Interviewer: What is the target, and where is its site?

Designer: It is a subtilisin inhibitor domain-containing protein from Streptosporangiales. The site spans several strands and their neighbouring loops. All structures and outcomes here are computed predictions, not measurements, and real binding may differ.

Interviewer: The target sequence is: MMRTIGTIALCAAFLACSSSAAQAARPPKGKFKIVIAVKNGPTRGATLHCSPDSGTHPHPRAACDVVRKVGGDLTRIHVPADSGCGLEVKPYAVMITGTWRGKKVQWSKGYRNFCAMQAAAGKLLS

The starting minibinder, of 81 residues, is: NNESEDEIFIVEMLRFLIKAMLKEIKDYIKENGGSDEFQKAYKKLKKAFDKLVDDGDKSLKKYKKLYKKAMKLFNKLVDSD

Modelled complex:
């Protein structure tokens, strides 16, 4: 005569497959022309589209991530105080124009050298 | 002294930006065409820029004005894409 002992009531673990994130608003769309000029060096132009991330930009996804991080407000892009960039003067002049969420964006900046430009803007200005 | 050096740097930066925008506009016209008005505006802007450069003009005010005109024309490239 065998006793069956099997009352482990496992409360169902609620796997929170939260589907509420699926209702997020459309990702912000961006459409940009980017120009990077350096003294005595090449000048580059690129197109950048965001959501979907594309264009002639060499790193569209990474570039759009920079724009999304600042909410399309490129004036929030700054060289960090602790960037460790030297004082070498090899100036970069950069300009971005286009639209973000249907609104005009016009931004330009000068950087003392490549290190300062990369520390501030990363892949956006690559 | 520092103000003078900063102004010279800003003028040099504006000159590089205007040159780069003019190149992008020229390349766009070559590949896609453009209205007669758009192409005329480009030629006028290019001529005004070349004159400032050839004259060795370093006026910040003049380069800022030309930069604004170049930006207006260049923005039409983005809107058309």
């Amino acid at each position: 005569m065998m006793r069956t002992i099997g009352t482990i009531a496992l409360c169902a673990a609620f796997l929170a497959c939260s589907s509420s994130a699926a209702q997020a608003a459309r990702p912000p769309k961006g459409k940009f022309k980017i120009v990077i000029a350096v003294k005595n060096g090449p000048t580059r132009g690129a197109t950048l589209h965001c959501s979907p991330d594309s264009g002639t930009h060499p790193h569209p996804r990474a570039a759009c991530d920079v724009v999304r991080k600042v909410g399309g407000d490129l004036t929030r892009i700054h060289v960090p105080a602790d960037s460790g960039c030297g004082l070498e003067v090899k100036p970069y002049a950069v300009m971005i124009t286009g639209t973000w969420r249907g609104k005009k964006v016009q931004w330009s900046k000068g950087y003392r050298n490549f290190c300062a430009m990369q520390a501030a803007a990363g892949k956006l200005l690559s | 002294n520092n103000e003078s050096e900063d102004e010279i740097f800003i003028v040099e930066m504006l000159r590089f930006l205007i040159k780069a925008m003019l190149k992008e506009i020229k390349d766009y016209i070559k590949e896609n065409g453009g209205s007669d008005e758009f192409q005329k505006a480009y030629k006028k802007l290019k001529k005004a820029f070349d004159k400032l450069v050839d004259d060795g003009d370093k006026s910040l005010k003049k380069y800022k004005k030309l930069y604004k005109k170049a930006m207006k024309l260049f923005n039409k490239l983005v809107d058309s894409d």

What comes of swapping its Phe9 to Tyr and Phe16 to Ile, both in helix 1?

Designer: The modelled interface improves, and this mutant becomes the reference, the design that further swaps build on and are compared with. The start has no reliable placement on the target. Now Ile16 rests against target Ala37, Lys39 and Ala93, plausible partners for an aliphatic side chain, while Tyr9 makes no lasting contact. Neither swap can take sole credit.

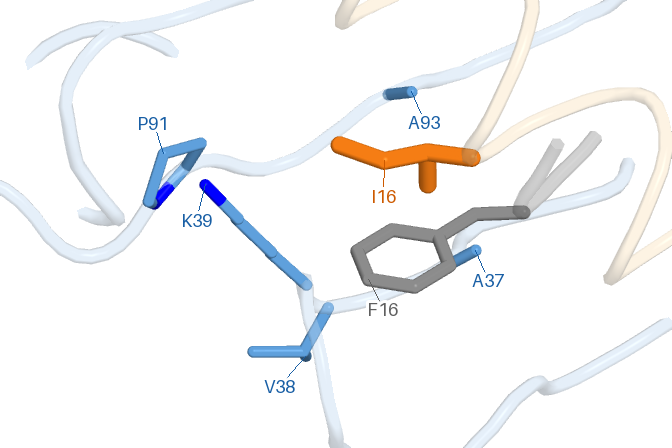
Phe16 to Ile near target Ala37, Lys39 and Ala93, with the old side chain gray, the new one orange and target residues blue. These views use one predicted model apiece and draw its polar contacts as dashes; the text goes by what most predictions agree on, which may be fewer bonds.

Interviewer: And Met13 to Ile, in the same helix?

Designer: Predicted binding is essentially unchanged, so Met13 stays. Methionine touches target Lys109 and Gly110, isoleucine touches Ala93 and Gly110, and binder Leu77 picks up target Lys33. It looks like an even trade.

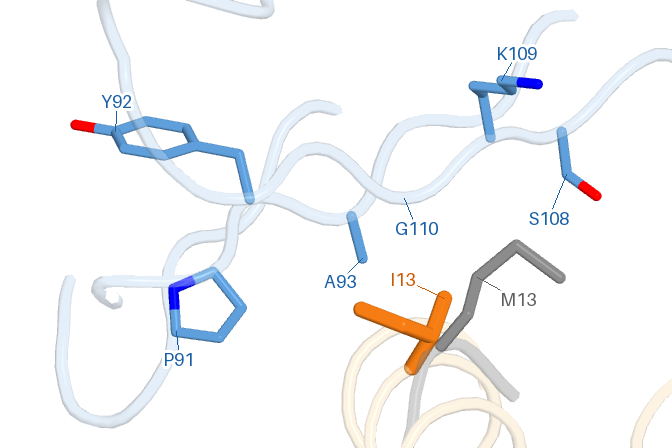
Met13 to Ile beside target Ala93, Lys109 and Gly110.

Interviewer: What about Met71 to His with Phe74 to Tyr, in helix 3?

Designer: The modelled interface deteriorates sharply, leaving no trustworthy complex. In the reference, Met71 meets target Met95 and Gln106, while Phe74 covers target Lys33, Val35, Met95 and Thr97. Both swaps add polar groups, which may be costly to bury against this largely nonpolar patch.

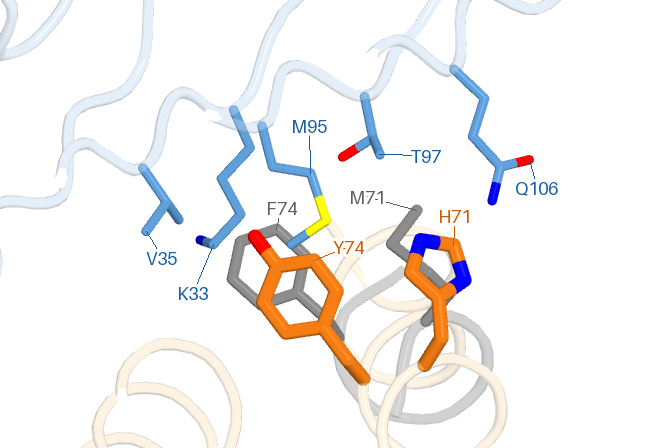
Met71 to His and Phe74 to Tyr, with target Val35, Met95 and Thr97.

Interviewer: How does Asp81 to Ala fare, at the binder's C-terminus?

Designer: It is predicted to impair binding. Aspartate only grazes target Lys31 and Thr47, and alanine holds no contact. Losing a negative charge near that lysine might matter, though the evidence is thin.

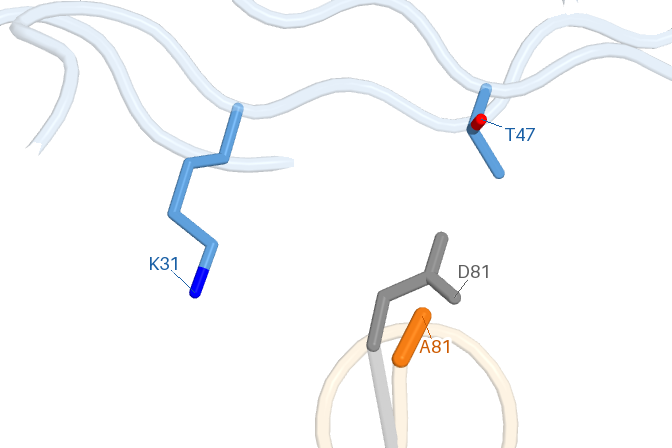
Asp81 to Ala near target Lys31 and Thr47.

Interviewer: And Glu3 to Asn, in the loop at the other end?

Designer: The modelled interface deteriorates. Neither side chain steadily touches the target, so local contacts don't explain it. Elsewhere, binder Glu24 loses its salt bridge to target Lys33.

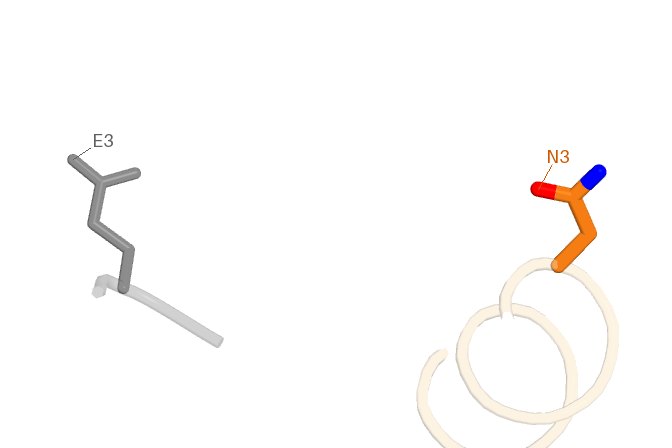
Glu3 to Asn, with the old binder laid onto the new pose and no target residue close enough to draw.

Interviewer: Suppose Asn2 goes to Val in that loop, and Glu7 to Met in helix 1?

Designer: That pair is predicted to impair binding. Position 2 has no steady partner either way. Position 7 exchanges a salt bridge with target Lys109 for packing against Val89. Binder Met13 also leaves target Gly110, and the bridge from Glu24 to target Lys33 breaks. The new nonpolar contact apparently fails to compensate.

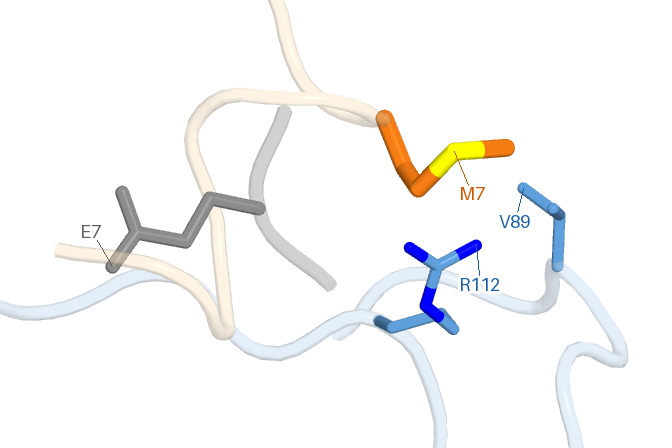
Glu7 to Met near target Val89 and Arg112, with the old binder laid onto the new pose.

Interviewer: What do Glu7 to Tyr and Ile16 to Arg do?

Designer: They are predicted to impair binding severely, and the binder has no dependable placement. Tyrosine cannot keep the salt bridge to target Lys109. Arginine brings a long, positive side chain to where isoleucine meets target Ala37, Ala93 and the likewise positive Lys39. Either could be responsible.

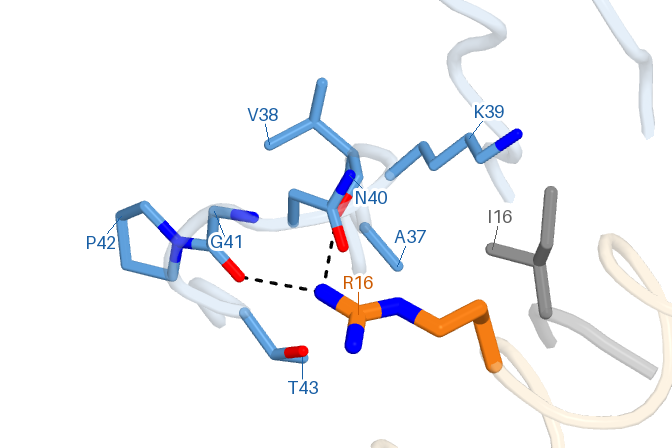
Ile16 to Arg beside target Ala37, Lys39 and Thr43.

Interviewer: And Tyr9 to Trp with Ile16 to Met?

Designer: The modelled interface improves greatly, making this the reference. Where tyrosine has no steady partner, the larger Trp9 ring lies against target Pro91, Gly110 and Tyr111. Met16 keeps isoleucine's partners and adds target Val38 and Tyr92, perhaps because its flexible, unbranched chain reaches further. Binder Met13 gains target Ala93, although Glu24 loses its bridge to target Lys33. Both swaps add packing, and their contributions can't be separated.

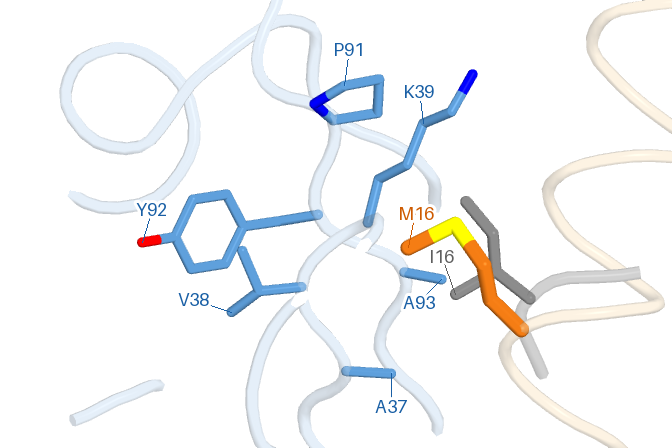
Ile16 to Met among target Ala37, Val38, Lys39, Tyr92 and Ala93.

Interviewer: Staying in helix 1, what about Glu12 to Gly and Leu17 to Phe?

Designer: The modelled interface deteriorates badly. Glycine gives up the packing and salt bridge with target Lys39, and it tends to destabilize helices. Leu17 sits on target Ala93, Val94 and Met95, whereas phenylalanine drops Val94 and reaches Ser108 and Lys109. Some contacts appear elsewhere, but Trp9, Met16 and Ala20 lose target Tyr111, Ala37 and Thr43 respectively, suggesting a less snug helix.

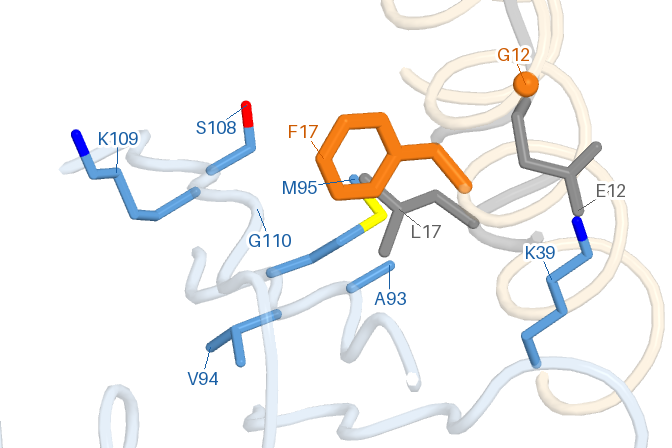
Glu12 to Gly and Leu17 to Phe, with target Lys39, Ala93, Val94 and Met95.

Interviewer: How about Met13 to Glu with Asp81 to Glu?

Designer: This mutant is predicted to impair binding. Glu81 settles against target Thr47, but position 13 keeps only target Ala93, losing Lys109 and Gly110, and Trp9 loses target Tyr111. A charge at 13 may be unwelcome so close to nonpolar packing.

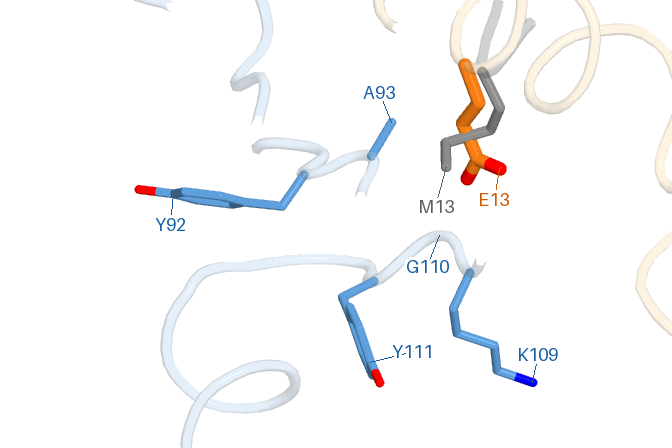
Met13 to Glu near target Ala93, Lys109, Gly110 and Tyr111.

Interviewer: And Ser4 to Thr in the opening loop, with Asn75 to Gln in helix 3?

Designer: The modelled interface holds about level, and the reference stands. Position 4 remains without a steady contact, and either amide at 75 hydrogen-bonds to target Thr97. A new backbone hydrogen bond between binder Asp81 and target Lys31 brings no evident benefit.

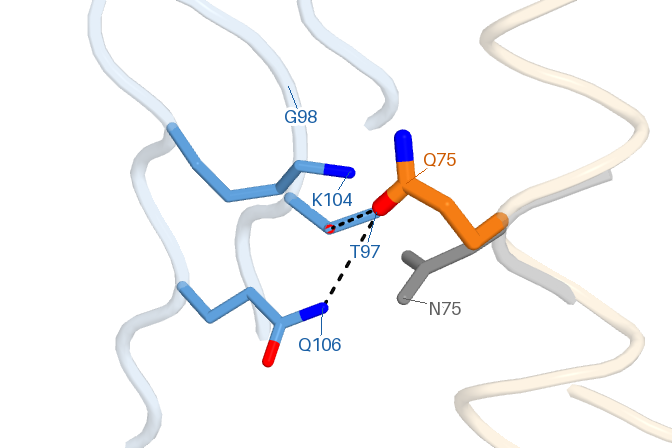
Asn75 to Gln beside target Thr97 and Gln106.

Interviewer: What happens with Leu17 to Met and Ala20 to Leu, in helix 1?

Designer: They are predicted to impair binding greatly, and the binder shifts. Position 20 moves from target Thr43 to Ala37 and Ala93, while 17 abandons target Ala93, Val94 and Met95 for Lys109. Despite some new contacts, Trp9 loses target Gly110 and Tyr111. Extra bulk at 20 may push the helix aside.

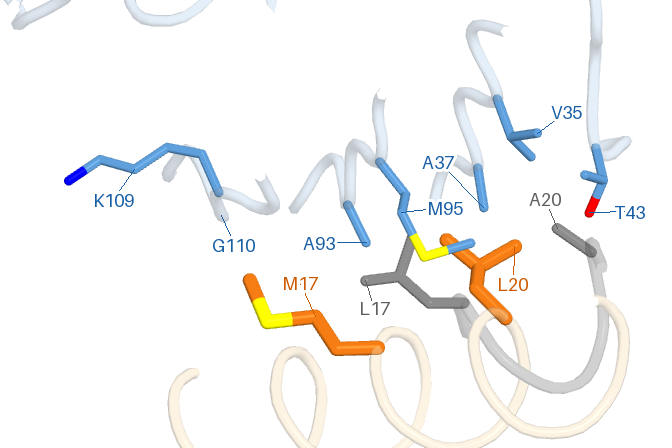
Leu17 to Met and Ala20 to Leu, with target Ala37, Thr43, Ala93 and Lys109.

Interviewer: And Ala20 to Thr alone?

Designer: The modelled interface deteriorates drastically, with no credible docking left. Alanine's methyl group sits against target Thr43, and there is probably too little room for a branched side chain. Here the effect belongs to one swap.

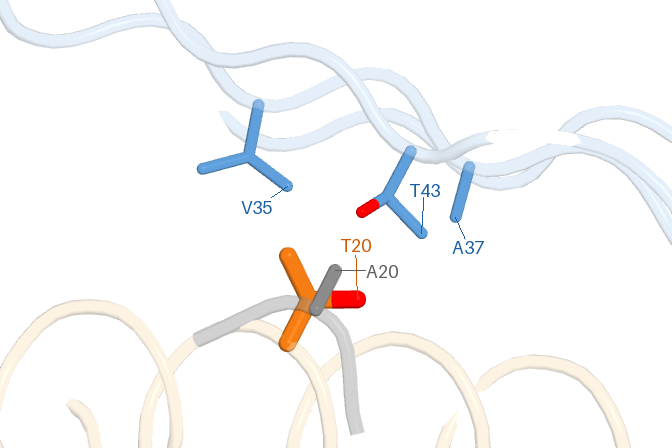
Ala20 to Thr near target Val35, Ala37 and Thr43.

Interviewer: What of Ala20 to Met with Glu24 to Leu, a helical turn along?

Designer: Together they are predicted to impair binding heavily, and the binder's position becomes uncertain. In the reference, Ala20 touches target Thr43 and Glu24 hydrogen-bonds to the backbone of target Gly45. Leucine cannot make that bond, but crowding at 20 could be enough to explain the result.

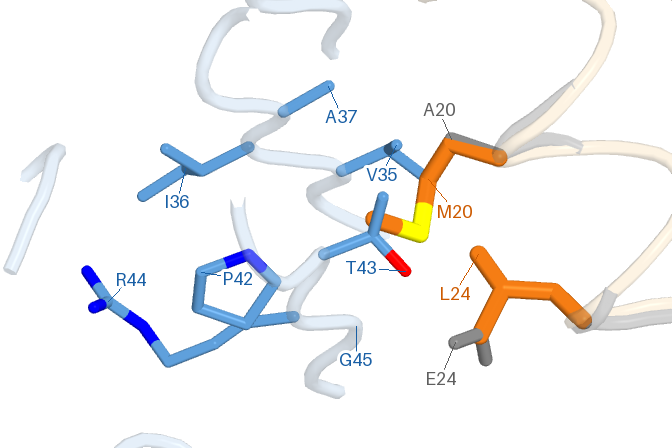
Ala20 to Met and Glu24 to Leu near target Val35, Thr43 and Gly45, with the mutant laid onto the reference pose.

Interviewer: And Met16 to Leu with Glu24 to Pro?

Designer: The modelled interface deteriorates steeply, and no reliable arrangement emerges. Leucine may not match methionine's reach from target Ala37 across to Tyr92. Proline removes the side chain that bonds to target Gly45 and is liable to distort helix 1.

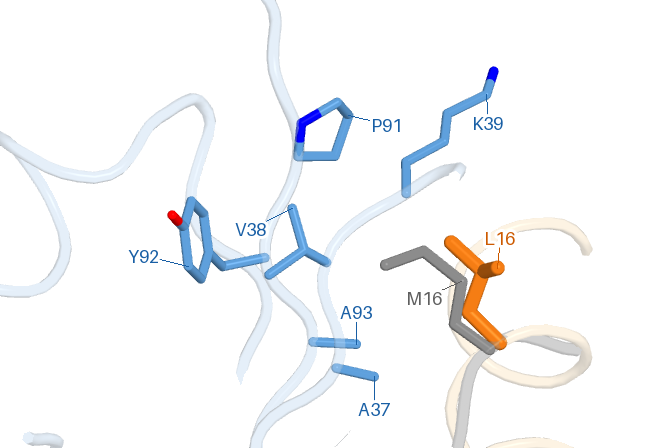
Met16 to Leu near target Ala37, Lys39 and Tyr92, with the mutant laid onto the reference pose.

Interviewer: What does Met13 to Asn do?

Designer: It is predicted to improve binding and joins the reference. Asparagine keeps target Ala93 while giving up Lys109 and Gly110, so the contacts don't explain the gain. A compact, neutral side chain may simply be easier to accommodate.

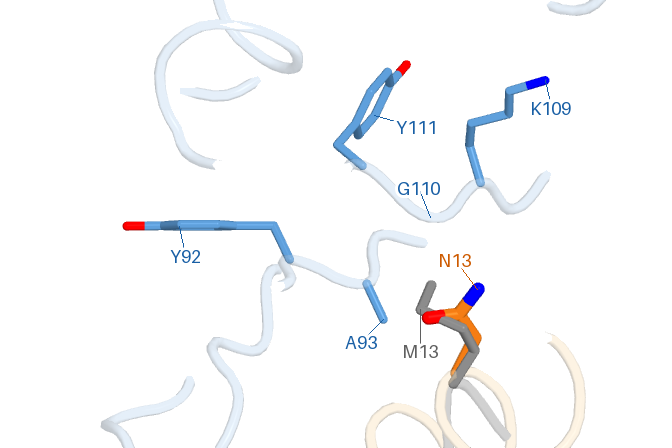
Met13 to Asn beside target Ala93, Lys109 and Gly110.

Interviewer: And Ala20 to Asn with Asn75 to Ala?

Designer: These are predicted to impair binding severely, leaving no convincing complex. Alanine at 75 cannot supply the side-chain hydrogen bond to target Thr97, and asparagine enlarges the residue facing target Thr43. Crowding would fit every swap at 20, so the bond's own worth stays unclear.

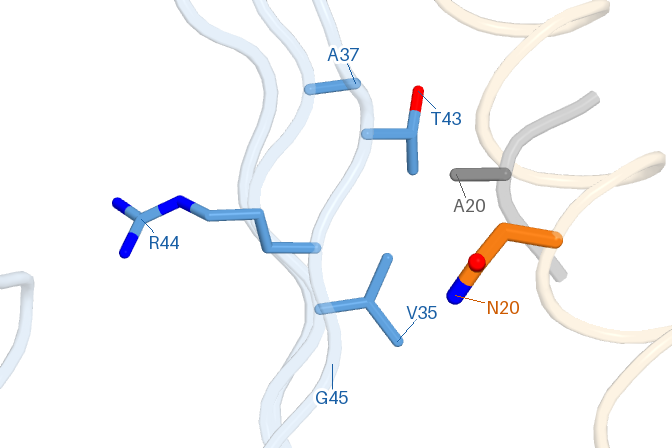
Ala20 to Asn near target Val35, Ala37 and Thr43.

Interviewer: How do Glu12 to Leu and Glu24 to Leu fare?

Designer: The modelled interface improves, and both are kept. Position 12 trades its salt bridge with target Lys39 for packing against Lys39 and Pro91; lysine's long carbon chain can be a nonpolar partner. Position 24 trades its hydrogen bond for packing against target Val35, Thr43 and Gly45, and Met16 gains target Pro91. A broader hydrophobic face seems to outweigh the lost polar bonds. This also suggests that Met20 is the trouble in the earlier mutant containing Leu24.

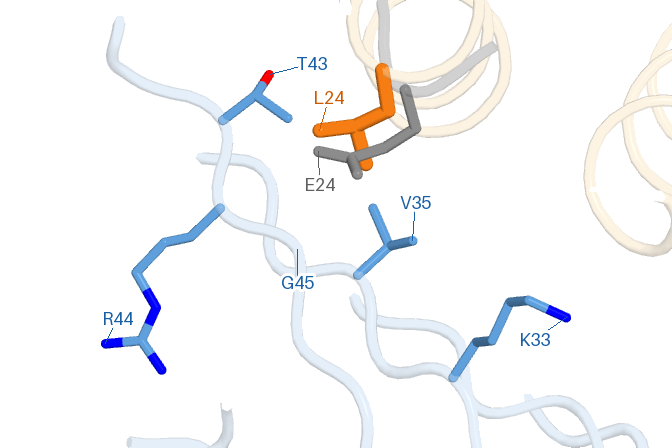
Glu24 to Leu beside target Val35, Thr43 and Gly45.

Interviewer: Which design comes out best overall?

Designer: That one, carrying Trp9, Leu12, Asn13, Met16 and Leu24. Its interface is confidently predicted and greatly improved over the start. Its sequence is: NNESEDEIWIVLNLRMLIKAMLKLIKDYIKENGGSDEFQKAYKKLKKAFDKLVDDGDKSLKKYKKLYKKAMKLFNKLVDSD

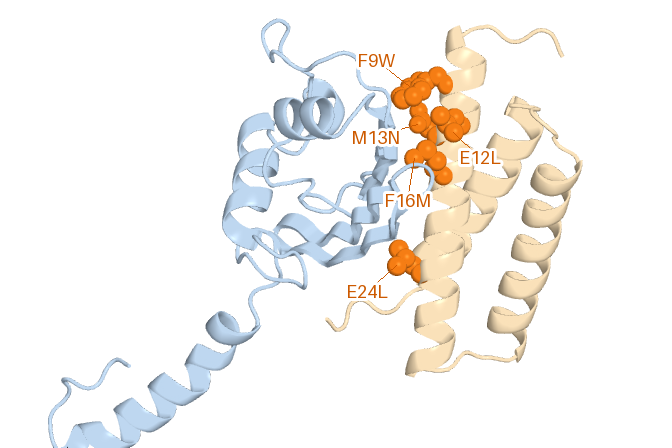
The whole final complex, with the target pale blue, the binder pale orange and side chains that differ from the start as orange spheres.

Interviewer: So what does this target want from a binder?

Designer: The predictions favor a mostly nonpolar face on helix 1. That means a large aromatic at 9 against target Pro91 and Tyr111, flexible methionine at 16 between target Ala37 and Tyr92, and leucines at 12, 17 and 24 against target Lys39, Met95 and Val35 respectively. Neutral asparagine suits 13, and 20 should stay as small as alanine.

Binder Met21, together with Met71 and Phe74 from helix 3, gathers around target Met95. Asn75 adds a hydrogen bond to target Thr97, and Leu77 a backbone hydrogen bond with target Lys33.

The clearest thing to avoid is a larger residue at 20. On the weaker evidence of paired swaps, the predictions also disfavor charge at 13 or 16, more polar rings at 71 and 74, and glycine or proline within helix 1.